# Mutational analysis of a minibinder against a Pseudomonas transmembrane protein

The target was a transmembrane protein from Pseudomonas, represented by a sequence that may cover only one domain. Its binding site consisted mainly of strands and loops, with a small helical contribution.

Target sequence: MPLRIPGLVLSATLMFGALSFYSFIDNLSVRRPAVIELSDSRQYIVERVDFPSLFFGEDFSYLRVTDQDAPKYIYRSPLYPTRLLLLQVNEGEGRVSVPNIDFLTAEKIFVFHDRRWMDHAMNYFVSNTPYVVESLGEGER

Starting minibinder, 93 residues: MSEYEKYKLPKSVLWRNYLKAVYEMLDAYLEGNTDFDAYFEIVKKYLPDLDDEVAKFMVKEGMKILEEYGKDEDKVLEKAILFLKELREANAQ

Backbone model:
Amino acid sequence: MPLRIPGLVLSATLMFGALSFYSFIDNLSVRRPAVIELSDSRQYIVERVDFPSLFFGEDFSYLRVTDQDAPKYIYRSPLYPTRLLLLQVNEGEGRVSVPNIDFLTAEKIFVFHDRRWMDHAMNYFVSNTPYVVESLGEGER
Amino acid sequence: MSEYEKYKLPKSVLWRNYLKAVYEMLDAYLEGNTDFDAYFEIVKKYLPDLDDEVAKFMVKEGMKILEEYGKDEDKVLEKAILFLKELREANAQ
């Protein structure tokens, strides 16, 4: 019974693709950040990690937050445009924040404030942390 | 900038609260309101711990941003973020 060489090649390609993708996603928590900052309390490490572009014309990044009191868990945000993701961190009111993105330190969720932000299908894999959008300008009309 | 260095930002100035003020000023601008006192009230509403001199400076610079970019929300946001970043860096000595 001859093996179907095209079928074996297809199966191996798909398995290699799946393993490569899994390895890429698994690496998102450990890859080198472009920028790293410490929160005011020094409890939280906040990193901007650049993401390989999937779109022509714009670069994307995600946040990584590490609670140094529980450092096993590295929280990853959804993707956000790199040009708007300035890593100037402040901390207060139960939040560790950069422009447009808060991390709620008790709830362990990300809150996005940019009313033009569009969720990307890749965020199912990039984010390992619940996230919500709270429009700052639209909610009080 | 030496002008930025004289304006102290309290730790209570958080990105969320600052951006609320930016969005409300932008919305007022788009409705045709360009009144300095209205903008000052917006800033003090969201940033009540801010010294009045700092708040007036923020309104003045915000009005410049709105006058130049007010129909382009993305650009207004970008410039407003840069403004606060630069002001905080000047305060860091």
């Amino acid at each position: 019974m001859p093996l179907r060489i095209p079928g074996l090649v297809l199966s191996a390609t798909l398995m290699f693709g799946a393993l490569s993708f899994y390895s890429f996603i698994d690496n998102l928590s450990v890859r080198r950040p472009a920028v790293i900052e410490l929160s005011d309390s020094r409890q939280y490490i906040v990193e901007r990690v650049d993401f390989p572009s999937l779109f022509f014309g714009e670069d994307f990044s995600y946040l990584r937050v590490t609670d140094q009191d529980a450092p096993k868990y590295i929280y990853r945000s959804p993707l956000y445009p790199t040009r708007l993701l300035l890593l100037q961190v402040n901390e207060g009111e139960g939040r560790v924040s950069v422009p447009n993105i808060d991390f709620l330190t008790a709830e362990k969720i990300f809150v996005f404030h940019d009313r033009r932000w569009m969720d990307h299908a890749m965020n199912y894999f990039v984010s390992n942390t619940p996230y919500v959008v709270e429009s700052l300008g639209e909610g009080e009309r | 900038m030496s002008e930025y260095e004289k304006y102290k930002l309290p730790k209570s100035v958080l990105w969320r609260n600052y951006l609320k003020a930016v969005y409300e000023m932008l919305d007022a601008y788009l409705e045709g309101n360009t009144d300095f006192d209205a903008y000052f009230e917006i800033v003090k509403k969201y940033l009540p711990d801010l010294d009045d001199e700092v708040a007036k400076f923020m309104v003045k610079e915000g009005m410049k941003i709105l006058e130049e970019y007010g129909k382009d929300e993305d650009k207004v946001l970008e410039k407003a973020i840069l403004f606060l970043k630069e002001l905080r860096e000047a305060n860091a000595q």

Initially, binder helix 1 lay across target Q88, N90, S97 to N100 and L136, while helix 4 reached target R83, L86, Q88, P99, R115 and R116. Each candidate was made by mutating the incumbent, the best design so far, and was compared with it. All structures and effects on binding were computed, and none was tested experimentally.

## 1. K20R and L26Q

The K20R and L26Q mutations in helix 1 seemed to hurt predicted binding. Binder K20 had rested against target L136, while L26 had only grazed target R115. The candidate could not be placed reliably, leaving the cause unresolved, and the starting design was retained.

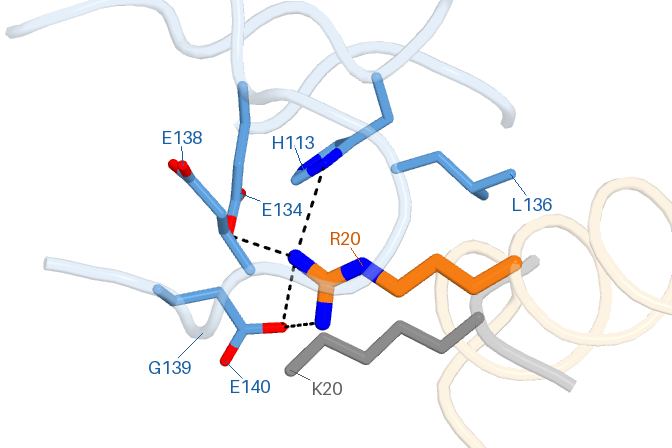
K20R near target H113, E134, L136 and E140, with the old side chain in gray, the new one in orange and target residues in blue. The close-ups each come from a single predicted structure, whose polar contacts are dashed; the text goes by what most predictions agree on, which may be fewer bonds.

## 2. K20Y, Y23E and K85E

With K20Y, Y23E and K85E, modeled association was strongly disfavored relative to the incumbent. In helix 1, K20 and Y23 had both contacted target L136, and in helix 4, K85 had met target Q88. Replacing an aromatic ring with a carboxylate beside a leucine may have been costly, but no dependable structure emerged to support this. The mutations were discarded.

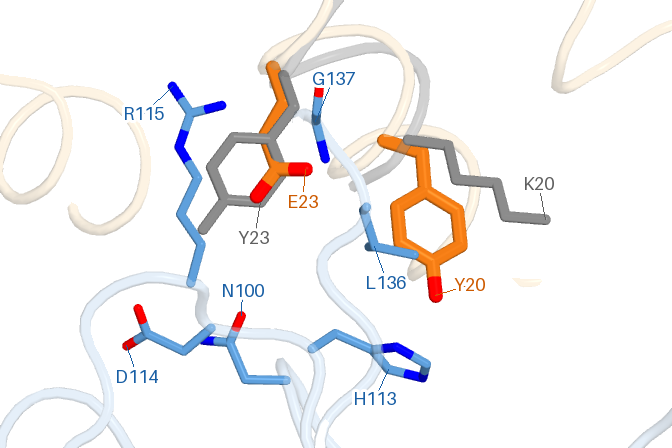
Y23E and K20Y, superimposed on the earlier design's pose, near target R115, L136 and G137.

## 3. R88Y

Per the model, R88Y probably lowered affinity, and it was rejected. Binder R88, in helix 4, had lain against target Q88. The candidate's binding mode was uncertain, but a rigid ring plausibly suited this polar neighbor less well than a long, flexible hydrogen-bond donor.

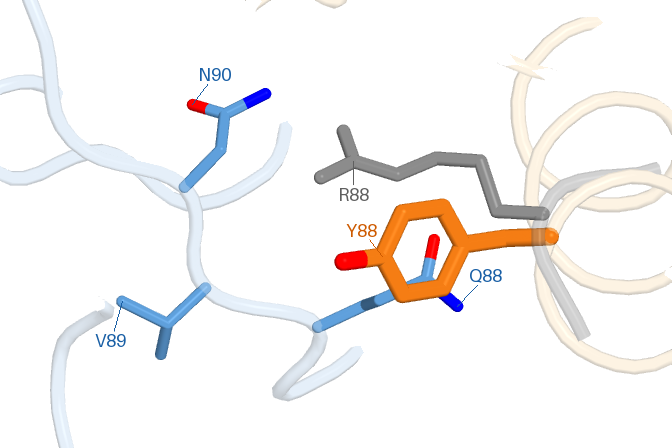
R88Y, superimposed on the earlier design's pose, beside target Q88, V89 and N90.

## 4. E24R and K85A

Together, E24R and K85A appeared to help predicted binding, and this candidate became the incumbent. In helix 4, A85 kept the backbone hydrogen bond to target Q88 and added contact with target L86, while binder E78 reached target L84. In helix 1, E24 had lacked a stable partner, and R24 now approached the like-charged target R141. Since that pairing looked unhelpful, closer packing around the small alanine was the likelier explanation, although neither mutation was tested alone.

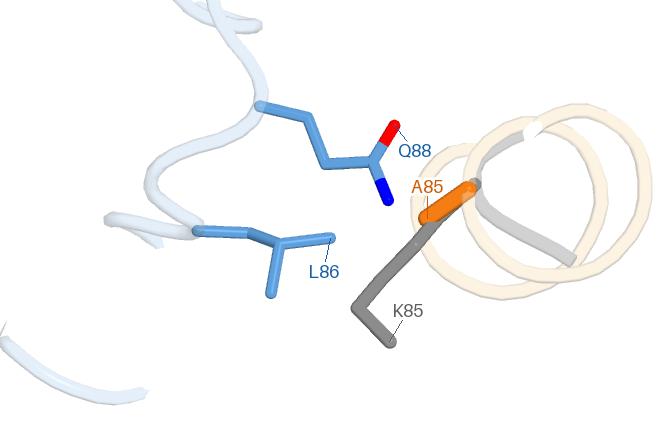
K85A beside target L86 and Q88.

## 5. M1L, L14Y and V54A

For the binder carrying M1L, L14Y and V54A, computed association was on par with the incumbent, which was kept. Neither the N-terminal residue nor position 54 in helix 3 engaged the target consistently, before or after mutation. In the loop preceding helix 1, Y14 preserved the leucine's contacts with target G92 and E93 but lost that with N90.

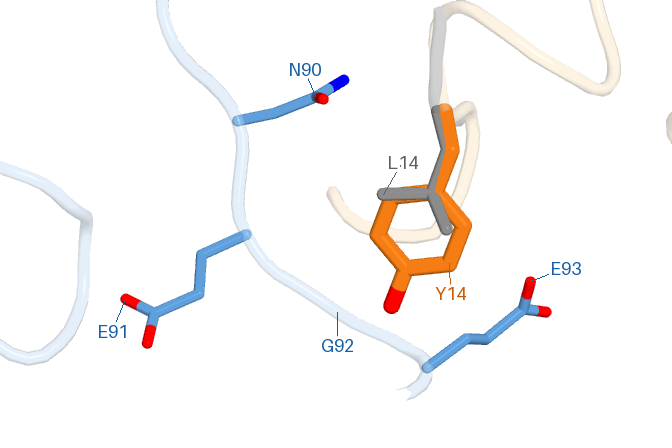
L14Y alongside target N90, E91, G92 and E93.

## 6. R16M and A85L

According to the model, R16M with A85L probably reduced affinity sharply, and neither was retained. R16, in helix 1, had contacted target R95 despite their shared charge, and A85 had fitted against target L86 and Q88. No trustworthy complex was obtained. Leucine may have crowded the alanine's site, or the arginine may have contributed more than its charge pairing suggested.

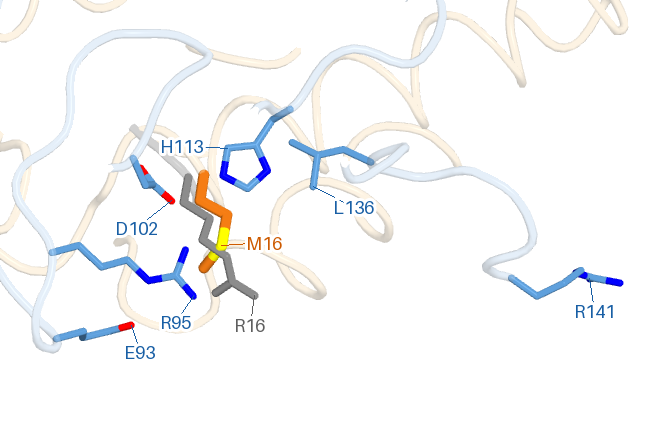
R16M with target E93, R95 and D102 among the surrounding residues.

## 7. L14Y

Alone, L14Y seemed to do essentially nothing to predicted binding, so the incumbent stood. The tyrosine again contacted target G92 and E93 without N90. Elsewhere, binder D74 met target R83, and binder L77 replaced E78 against target L84. The loop position apparently accepted either an aliphatic or an aromatic side chain.

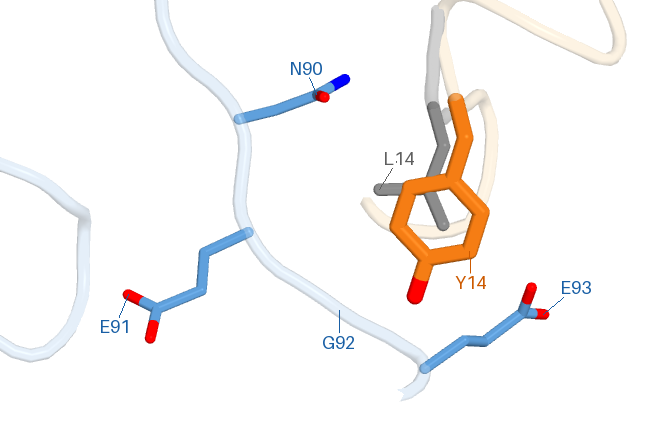
L14Y beside the target segment from N90 to E93.

## 8. N17L and Y23F

With N17L and Y23F in helix 1, predicted association was disfavored, and the incumbent remained. Binder position 17 only brushed target E93 as either residue. F23 kept the contact with target L136 but lost the tyrosine's contacts with target R115 and G137. The hydroxyl may therefore have been useful, although placing leucine near a carboxylate could also have contributed.

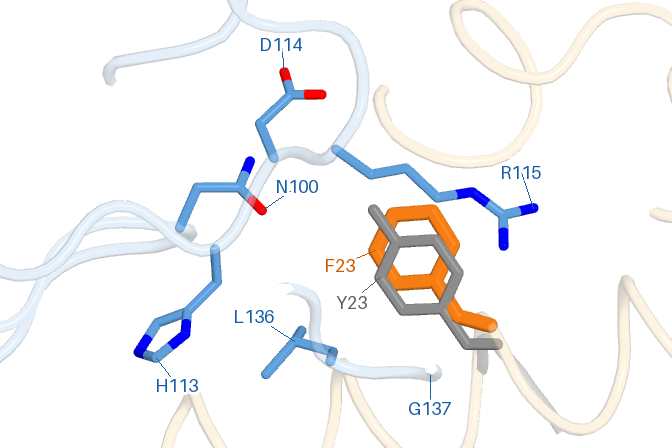
Y23F near target R115, L136 and G137.

## 9. L14Y and L19F

The model indicated that L14Y with L19F probably lowered affinity, and the pair was dropped. Y14 retained the leucine's partners, and F19, in helix 1, still lay against target P99 and N100. Contacts shifted elsewhere: binder K20, D74 and I81 gained target E140, R83 and L84, respectively, while binder Y23 lost target G137 and binder E78 lost target L84. Because L14Y alone had been neutral, the bulkier F19 was the more likely cause.

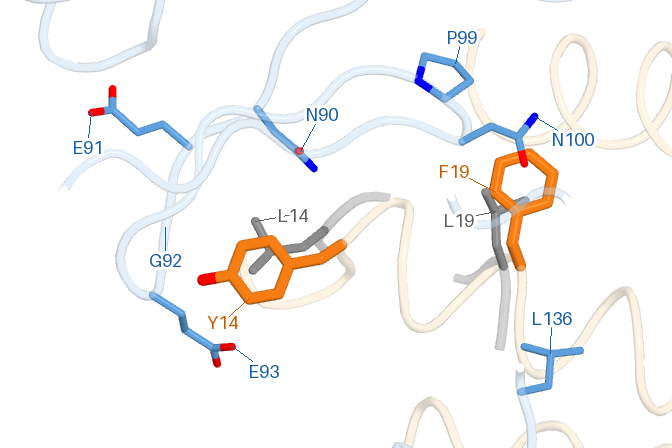
L14Y and L19F with target N90 to E93, P99, N100 and L136.

## 10. R16D, K45E and R88H

The combination of R16D, K45E and R88H seemed to hurt predicted binding severely and was rejected. Binder R16 had leaned on target R95, R88 had lightly touched target Q88 and N90, and K45, in helix 2, had made no lasting contact. The candidate's position was poorly defined. Its much more negative charge may have been unsuitable near target E93 and D102, but no single mutation could be blamed.

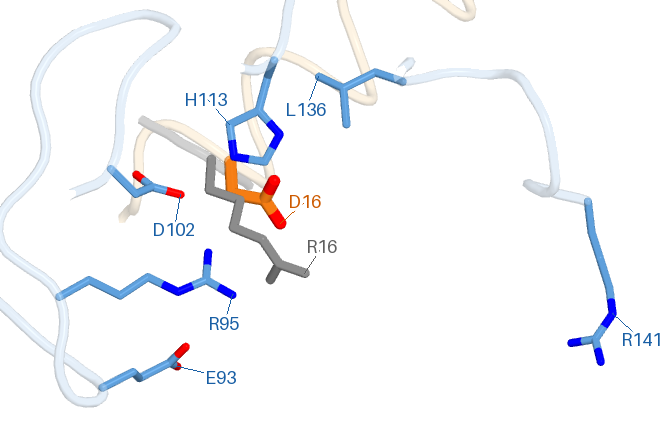
R16D near target E93, R95, D102 and H113.

## 11. W15Q and D74E

For the binder carrying W15Q and D74E, modeled association was heavily disfavored, leaving the incumbent in place. W15, in helix 1, had hydrogen-bonded to the backbone of target Q88 and covered target S97, V98 and P99. D74, in helix 4, had formed a salt bridge with target R116. No reliable arrangement was found. Glutamate preserves the charge, whereas glutamine cannot replace the broad indole surface, so W15Q was the more plausible cause, though it was not isolated.

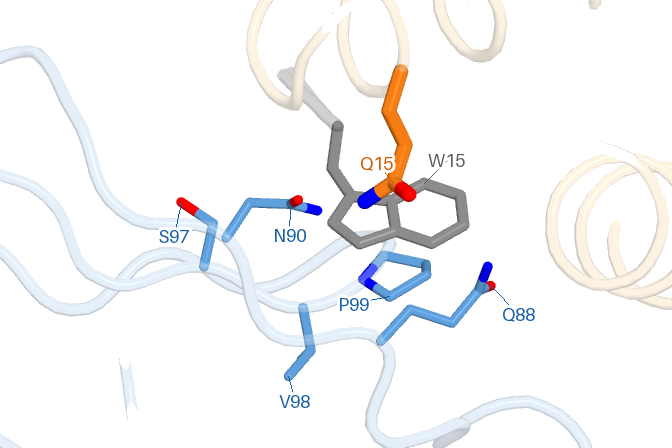
W15Q among target Q88, N90, S97, V98 and P99.

## 12. W15H, K20L and D27W

Per the model, W15H, K20L and D27W, all in helix 1, probably caused a large loss of affinity, and none was kept. Binder D27 had only skimmed target R115 and G137, whereas K20 had contacted target L136 and W15 had spanned the patch around target P99. The new contacts could not be established. The outcome was consistent with histidine being too small to replace tryptophan, but the other mutations confounded that reading.

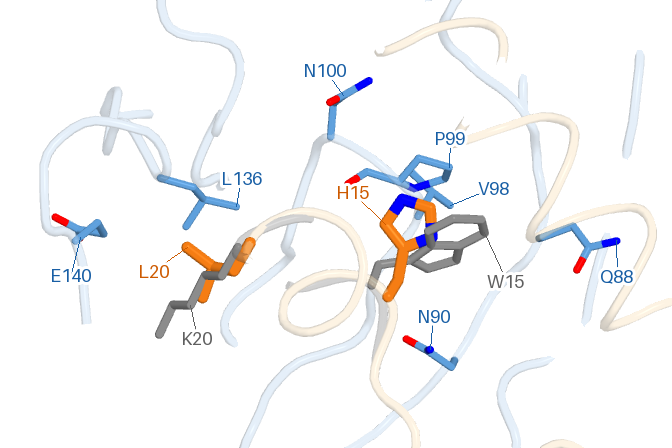
W15H and K20L, superimposed on the earlier design's pose, near target Q88, V98, P99 and L136.

## 13. N17D and R88K

The N17D and R88K mutations appeared to hurt computed binding and were discarded. Where N17 had grazed target E93, D17 brought a like charge close to it. K88 lay against target Q88, which the arginine had touched lightly along with N90. Binder Y23 also lost target G137, and L77 replaced E78 against target L84. Repulsion at position 17 and loss of the guanidinium group at position 88 were both reasonable explanations.

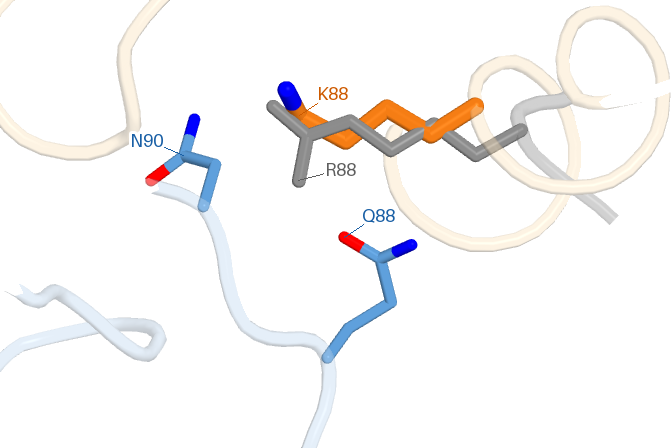
R88K beside target Q88 and N90.

## 14. L14Y, E73R and L77V

With L14Y, E73R and L77V, predicted association was favored over the incumbent, and all three were carried forward. Y14 maintained contact with target N90, G92 and E93. In helix 4, R73 gave up the glutamate's salt bridge to target R115 and its contact with target R116, while V77 made slight contact with target N100, where L77 had had no steady partner. These contacts did not explain the gain, although the earlier neutrality of L14Y pointed toward the helix 4 mutations.

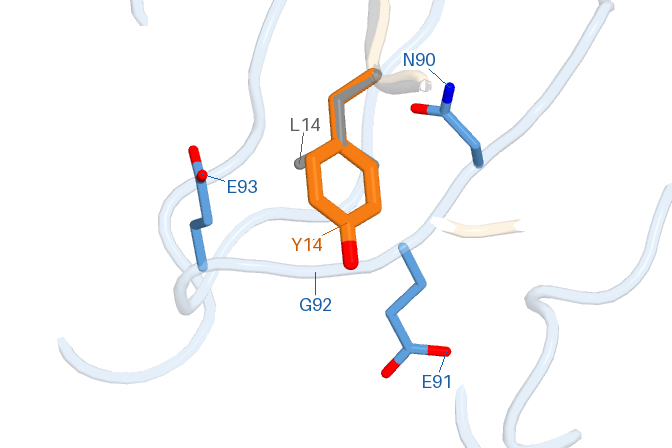
L14Y next to target N90, E91, G92 and E93.

## 15. E86K

In the model, E86K probably boosted affinity, and it joined the incumbent. Neither residue at this helix 4 position engaged the target persistently. However, nearby binder R88 gained hydrogen bonds to target Q88 and the backbone of target V89. The effect was presumably indirect, with the charge reversal altering local electrostatics or the seating of the helix.

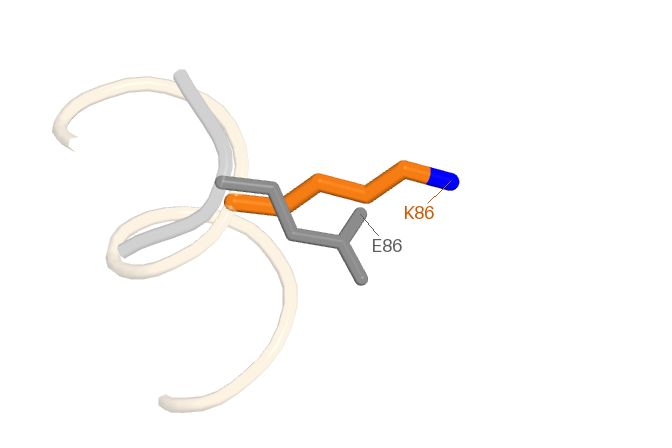
E86K, with no target residue close enough to be drawn.

## 16. R88G

The R88G mutation seemed to hurt predicted binding greatly and was rejected. Glycine lost the arginine's hydrogen bonds to target Q88 and V89, retaining only marginal contact with Q88. Binder A85 and E89 also lost their interactions with target Q88, and the backbone hydrogen bond to target N90 passed from binder V13 to W15. Together with R88Y, this suggested that the site needed arginine's reach and hydrogen-bonding capacity. Glycine may also have destabilized the helix.

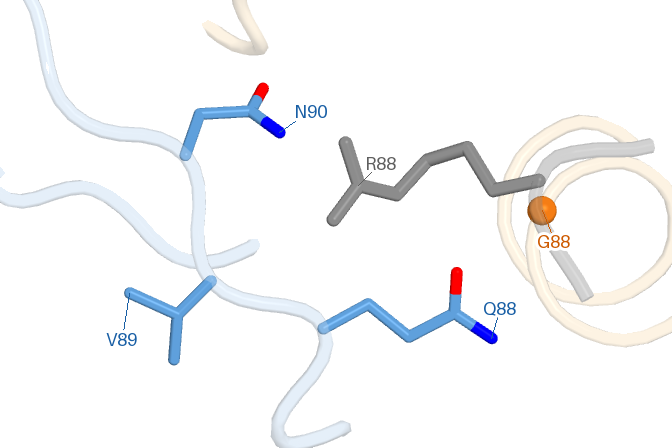
R88G beside target Q88, V89 and N90.

## 17. D74H

For the binder carrying D74H, computed association was favored over the incumbent, which it replaced. In helix 4, H74 rested against target R116 in place of the aspartate's salt bridge, and binder W15 regained contact with target N90. An imidazole ring can stack against a guanidinium group and costs less to desolvate than a carboxylate, which may have outweighed the lost charge pair.

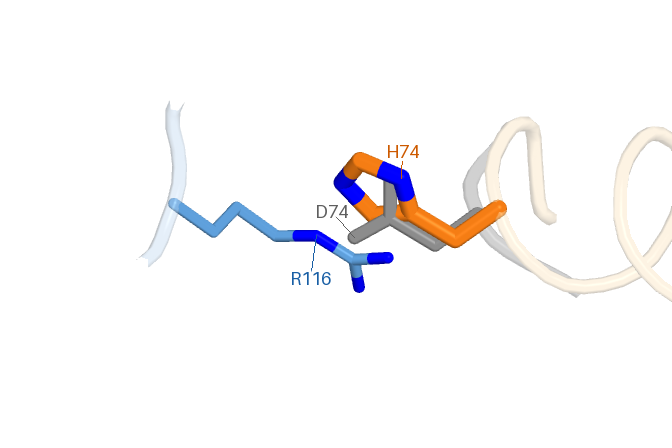
D74H beside target R116.

## The resulting design and the target's preferences

Candidate 17 was the best design overall and was predicted to bind far better than the starting minibinder, with a confidently modeled interface. It carried L14Y, E24R, E73R, D74H, L77V, K85A and E86K.

Final sequence: MSEYEKYKLPKSVYWRNYLKAVYRMLDAYLEGNTDFDAYFEIVKKYLPDLDDEVAKFMVKEGMKILEEYGKDRHKVVEKAILFLAKLREANAQ

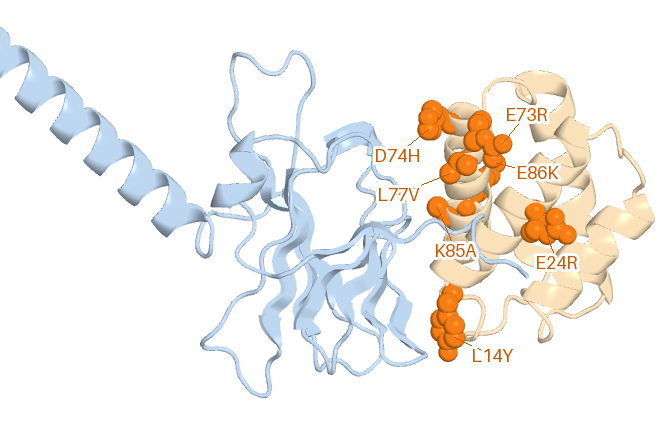
The whole final complex, with the target in pale blue, the binder in pale orange and side chains that differ from the start as orange spheres.

In helix 1, the predictions favored retaining W15, whose large ring covered target S97 to P99 and which hydrogen-bonded to the backbone of target Q88. They also favored keeping the moderately sized L19, along with K20 and Y23, around target L136, as well as R16 beside target R95 and the neutral, polar N17 at target E93. These preferences rested on combined mutations and were correspondingly tentative. In the preceding loop, the V13 backbone bonded to target N90, and position 14 accepted leucine or tyrosine.

In helix 4, single mutations gave clearer support to arginine at position 88, bonding to target Q88 and V89, histidine at 74, against target R116, and lysine over glutamate at 86, outside the direct interface. A small residue at 85 was favored in combination with E24R. Binder E78, I81 and E89, never mutated, completed the interface at target R83 and L84, P99, and Q88, respectively.

The predictions argued against replacing binder R88 and, less directly, against shrinking W15, enlarging L19 or introducing acidic residues at positions 16, 17 and 23. They did not require the salt bridges to target R115 and R116, which were both lost in candidates expected to bind better.